# Tuning a nanobody against a DUF2147 protein

The target is a DUF2147 domain-containing protein from unclassified Alphaproteobacteria. The site spans several strands and adjoining loops, mixing aromatic side chains with glutamines and arginines.

Target sequence: MRWLLAAFLLTAAPAQAAPSYIVGTWFGHGQPEDKSSIYIDRMRADGTWQGEYRACSKGKSSGDQIQTGRWKLDGDILTLGVETVGGQFWPRTDTYKMLAHSATAQKYLSIGRNFVYTPQRVADDFKMPSCELTS

The binder is a 121-residue nanobody, starting from: QVQLVESGGGLVQAGGSLRLSCAASGRISSNRNDGWFRQAPGKEREFVAVVNWGSGSTDYAHSVKGRFTISRDNAKNTVYLQMNSLKPEDTAVYYCAVLEFPDPGLAKEYWGQGTQVTVSS

In silico complex, binder last:
């Protein structure tokens, strides 16, 4: 009597792409005309994104906002698919050209606004700093 | 100081068409999205359509895709919603809205007063 081999389906786990360098939390300053603004971008490995923004004026916050959505990086082109702004569904696409990166910093061009940003990598539990610390 | 004024609402039979207009006044950056939202009685306000002012890129709620078209006239600072093949479930107050977005930075919203659209069966 032949022993029936139970076919063990050894499904190879799908090869996981190495995490993108962009995964993590980044802290930076806003555009030149709003350079008292500060932001945190939380880029998650599952392709979700959260942006936290604080406007600072004379060392005090004059407004805070959270935006949410998804990110995709194709070569050096980062696409943010923004989904919510302050809790309201507002779909838009923002596009950036990634110019340079290291373990602790990145540099990117906002294509639509023609500005270059240089945020720093921070810990994933980094909290938005007070405006006094950024003045 | 920014004001948004909707017009073109009204009563229409199912299968009919309406064109909404939203004229903006005051200073608004070209770094913005112009959009239409709607709210039916007893429901939350929902997204309908959006256009990026700079690129002209558009997006639509699934329920209106293929029937509604958003467009803009940059010279008149005006956005339009062409609504075709209207259904009773399209009955709502329609709001135009503008999202100004510095990048990165706080986005700022402006809302119109709304215009009623009623679709009779």

All structures here are modeled, so read every effect on binding as a prediction, not a measurement. Numbering is sequential along each chain rather than following an antibody scheme.

Initially, the binder's framework and CDRs surround the target's Q88–P91 loop, while CDR3 reaches across the strands toward target Y39, Y53 and Y117. Mutations are always in the binder, and each mutant is compared with the parent, meaning the best design so far.

## CDR3 and the edges of the site

Adding L99→Y to the binder should make binding much weaker. At this CDR3 position, both leucine and tyrosine lie against target V85 and W90. The contacts don't explain the drop, though a large, rigid ring may fit poorly here.

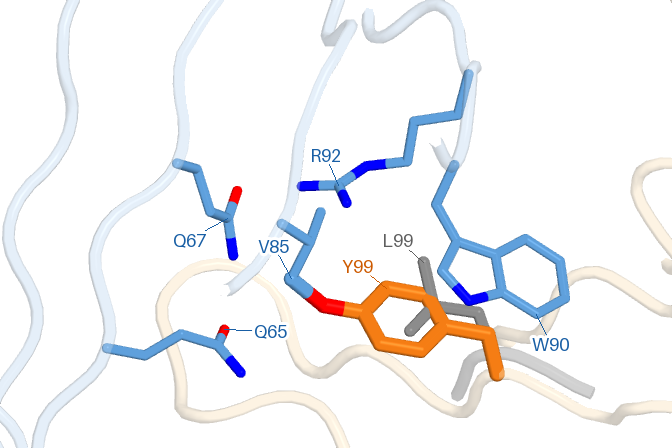
L99→Y near target V85, W90 and R92, with the old side chain gray, the new one orange and target residues blue. Throughout, dashed lines are the polar contacts of just the one model drawn; the discussion ignores those that don't recur across predictions.

The pair G54→N and P102→K is predicted to outperform the parent, and both carry forward. Position 54, in CDR2, has no stable target contact either way, and position 102, in CDR3, goes from grazing target Q31 and R113 to grazing only R113. Binder F101 even loses its backbone hydrogen bond to target R113, and binder L106 leaves target A55, so the contacts leave the gain unexplained.

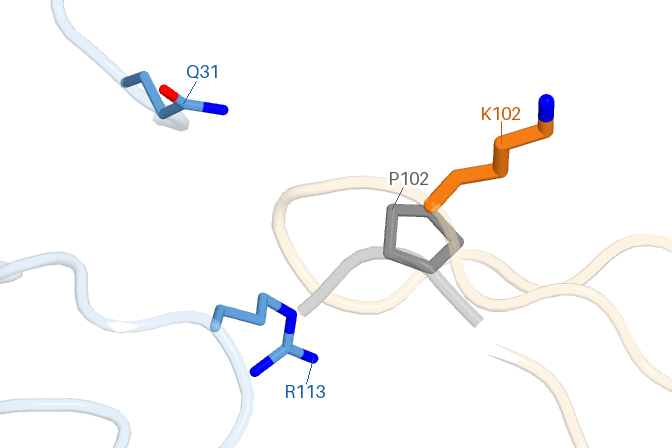
P102→K with target Q31 and R113.

Against the target, the CDR3 mutant with A97→G and G105→F is expected to do worse than the parent. Glycine gives up most of alanine's contact with target W90. The phenylalanine keeps the backbone hydrogen bond to target Q67 and reaches target Y39, D41, W49 and L80, but binder P104 comes away from target G30 and Y39. Either mutation could be responsible.

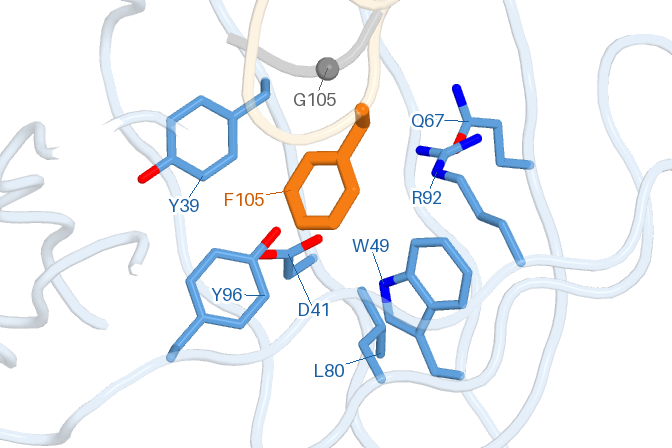
G105→F among target Y39, D41, W49, Q67 and L80.

## Around target W90 and R113

The E109→S mutant's engagement with the target likely strengthens, making it the new parent. The CDR3 glutamate hydrogen-bonds to target W90, whereas serine has no consistent contact in this model. Binder D103 also loses contacts with target G30 and Q31. These losses don't account for a gain, but shedding a charge beside a greasy patch may lower the cost of displacing water.

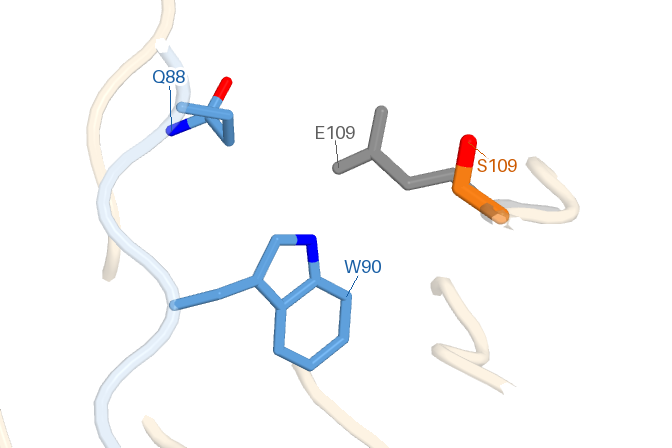
E109→S beside target Q88 and W90.

Applied to this binder, L99→Q is predicted to be neutral, so leucine stays for now. Glutamine still rests on target W90 but trades contact with target V85 for a hydrogen bond to target R92. Binder S109 and W111 settle onto that tryptophan as binder V50 leaves it. The exchanges plausibly cancel out.

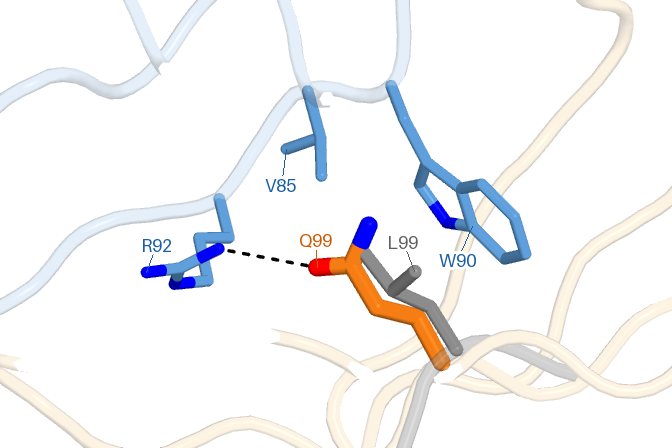
L99→Q with target V85, W90 and R92.

Introducing N31→I and L99→V should weaken binding considerably. In CDR1, isoleucine turns a glancing contact with target R113 into proper packing, while the shorter valine keeps target W90 but loses target V85. Poor reach at 99 is a reasonable suspect, although neither mutation is tested alone.

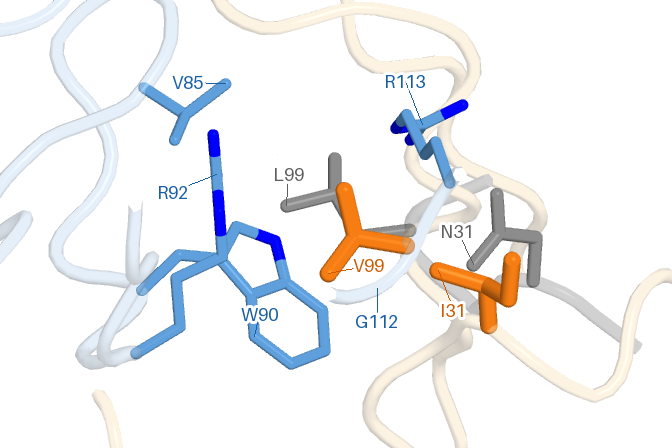
L99→V and N31→I with target V85, W90 and R113.

For N31→T with D103→H, the prediction is a rough tie with the parent, and neither is kept. Threonine, like asparagine, only brushes target R113. In CDR3, D103 forms a salt bridge with that arginine, touches target F115 and hydrogen-bonds to target Y117. Histidine loses the salt bridge, holds target Y117 through its backbone and adds hydrogen bonds to target D94 and Y96, which may compensate.

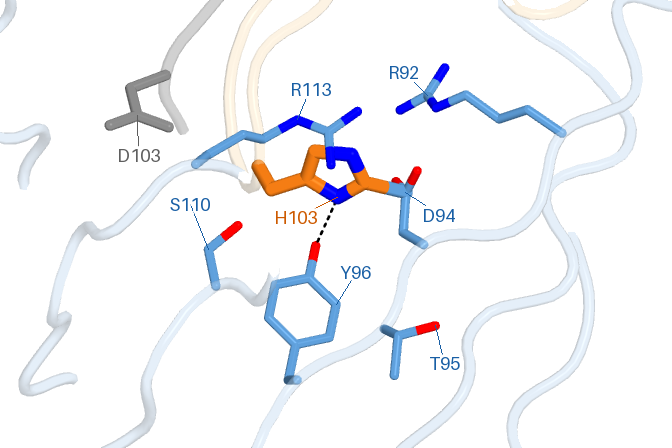
D103→H near target D94, Y96 and R113, with the old binder superimposed on the new pose.

Against the target, the mutant combining L99→Q and A107→V is computed to do better, and it becomes the parent. Glutamine again keeps target W90 and releases target V85. Now valine at 107, also in CDR3, covers V85 while preserving the backbone hydrogen bond to target Q65. Binder D103 regains target G30 and Q31, and the binder's P104 backbone bonds to target R113. Since L99→Q alone is neutral on the same parent, the valine probably supplies the gain, at least alongside glutamine.

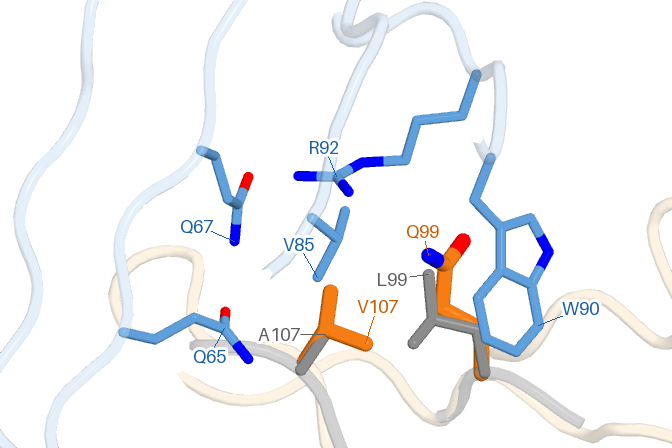
A107→V and L99→Q with target Q65, V85 and W90.

## The CDR3 tip and the target's strands

With D103→E and V107→F, engagement likely fades sharply. In the parent, aspartate nestles against target G30, Q31 and Y117, hydrogen-bonding to the Q31 backbone and to Y117, while valine covers target V85. The mutant cannot be placed reliably, so its contacts are unknown. Both replacements are larger, but crowding is only a guess.

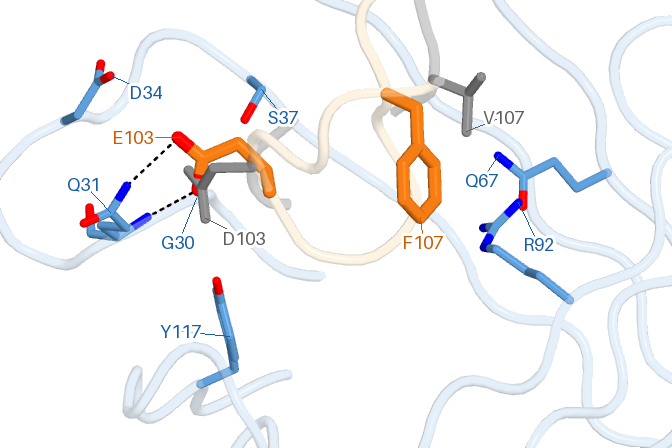
D103→E and V107→F with target G30, Q31, Q67 and Y117.

Applied together, D59→E and D103→K are predicted to be strongly detrimental. Glutamate in CDR2 makes fuller contact with target P91 than aspartate does. Lysine still touches target Q31 but loses both of D103's hydrogen bonds and its packing against target G30 and Y117. Those losses, plus a positive charge near target R113, make lysine the likelier cause, though the pair doesn't isolate it.

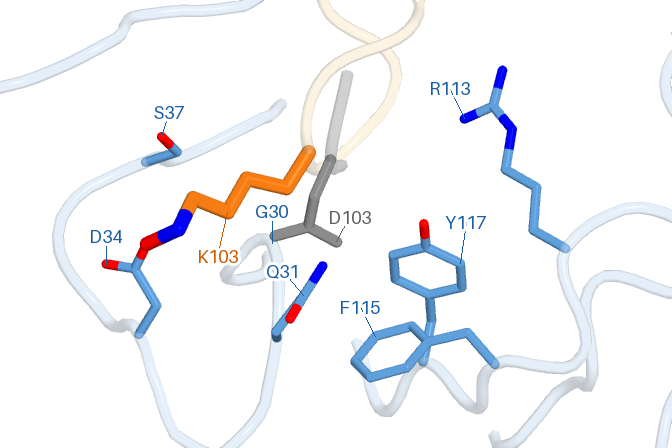
D103→K among target G30, Q31, R113 and Y117.

Adding D59→S and G105→L should make binding weaker. Position 59 just skims target P91 with either residue. Leucine retains glycine's backbone bond to target Q67 and adds contacts with target Y53 and Y96, yet the extra packing brings no net benefit in this pair.

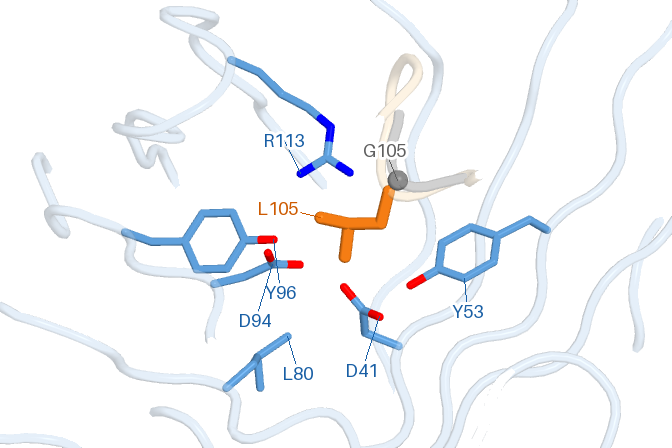
G105→L near target Y53 and Y96.

On its own, G105→T is predicted to underperform the parent. Threonine keeps the bond to target Q67 and adds hydrogen bonds to target Y53 and R92, while binder P104 exchanges contact with target S37 for Y53. Since added contacts don't help, I suspect the loop benefits from glycine's small size or backbone freedom.

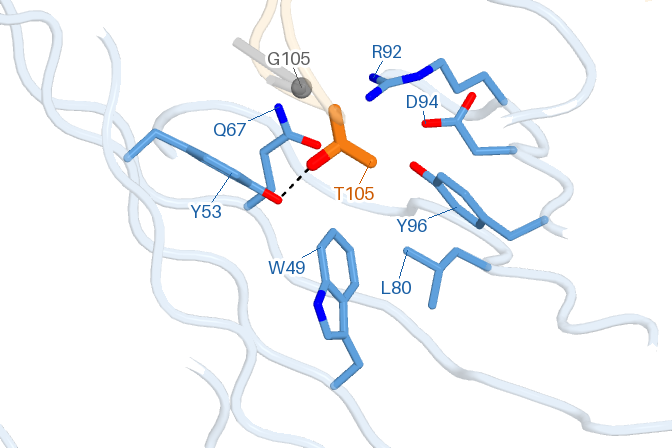
G105→T with target Y53, Q67 and R92.

Against the target, the F101→L mutant is expected to perform on par with the parent, which keeps its phenylalanine. Both side chains lean on target R92, suggesting that this contact doesn't need an aromatic ring.

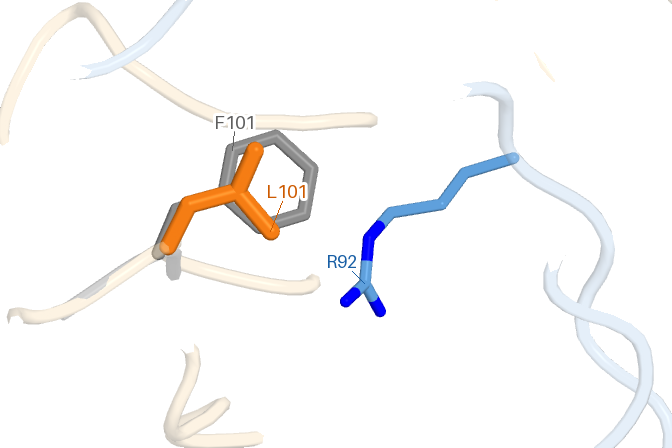
F101→L beside target R92.

For the mutant carrying G105→F and S109→R, engagement likely drops steeply. The ring meets target Y39, Y53, Y96, Y108, R113 and Y117, and the backbone bond to target Q67 survives. Arginine lies against target W90, as serine does in this parent, and bonds to the backbone of target V85, but binder R45 loses its hydrogen bond to target Q88. Losing glycine, placing a bulky charge at 109, or both could be responsible.

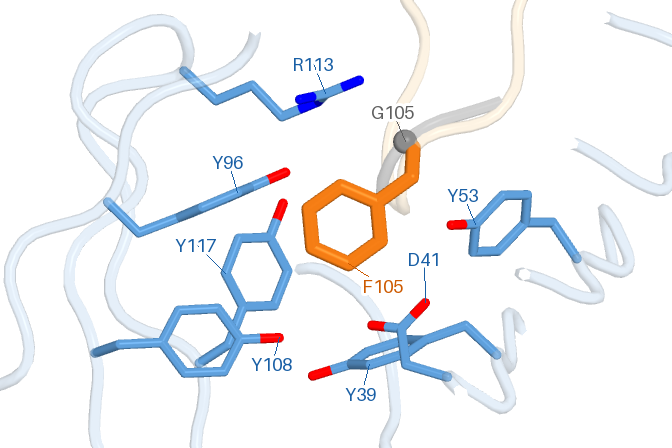
G105→F among target Y39, Y53, Y96, Y108, R113 and Y117.

Applied to this binder, P104→A is predicted to be neutral, and proline stays. Alanine keeps target Y39 and Y117, loses target G30 and S37, and switches its backbone bond from target R113 to Y117. Binder G105 gains a backbone bond to target R92, while binder V107 leaves target V85. The proline ring appears dispensable.

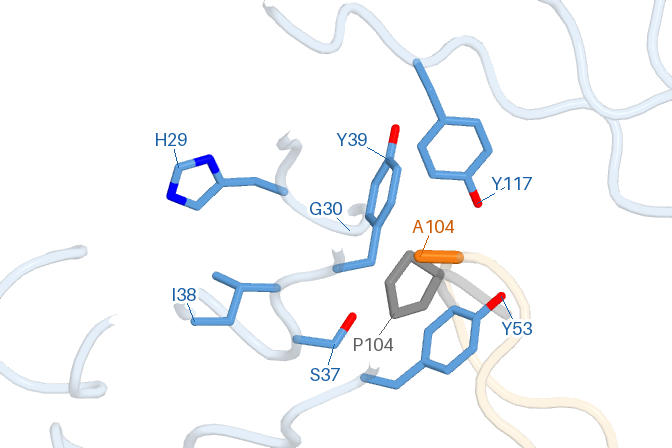
P104→A with target G30, S37, Y39 and Y117.

Adding K102→R should make little difference to binding, so lysine stays. Both are long and positive, and neither does more than graze target R113.

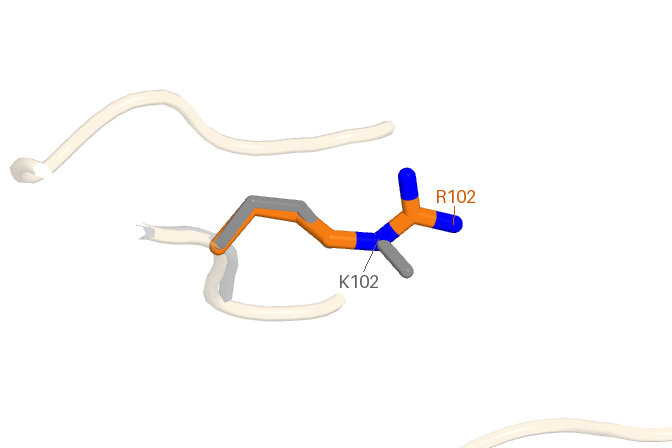
K102→R, with no target residue close enough to draw.

## The whole interface

The best design carries G54→N, L99→Q, P102→K, A107→V and E109→S. It is predicted to bind far better than the starting nanobody, and its interface is modeled with confidence.

Its sequence: QVQLVESGGGLVQAGGSLRLSCAASGRISSNRNDGWFRQAPGKEREFVAVVNWNSGSTDYAHSVKGRFTISRDNAKNTVYLQMNSLKPEDTAVYYCAVQEFKDPGLVKSYWGQGTQVTVSS

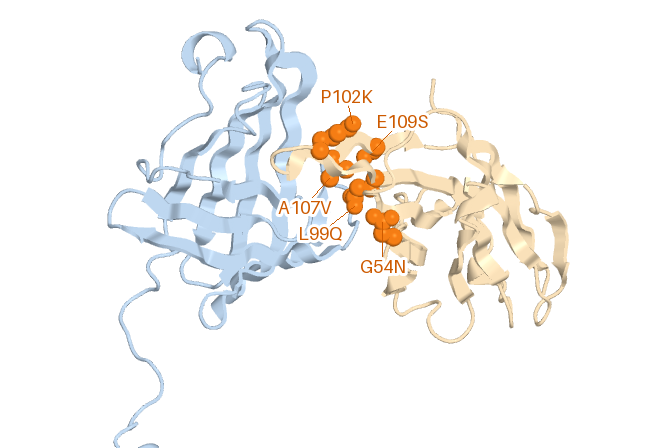
The final complex, with the target pale blue, the binder pale orange and the changed side chains as orange spheres.

The predictions favor a binder that wraps target W90 in uncharged side chains: framework F37 and W111, plus CDR3 A97, Q99 and S109. Beside these, binder R45 hydrogen-bonds to target Q88, and binder F47 covers target F89 and P91. Binder position 99 suits leucine or glutamine, 109 favors serine over glutamate, and valine at 107 complements Q99 by covering target V85.

Across the strands, the favored binder keeps D103 against target Q31 and Y117, proline or alanine at 104, glycine at 105, and L106 against target Y53, with backbone bonds to target Q65 and Q67. Binder position 101 accepts phenylalanine or leucine, and 102 lysine or arginine.

The models argue most directly against tyrosine at 99 and against replacing G105. On paired evidence only, they also discourage glycine at 97, valine at 99, glutamate or lysine at 103, phenylalanine at 107 and arginine at 109. Here they favor modest side chains that fit over larger ones that simply touch more of the target.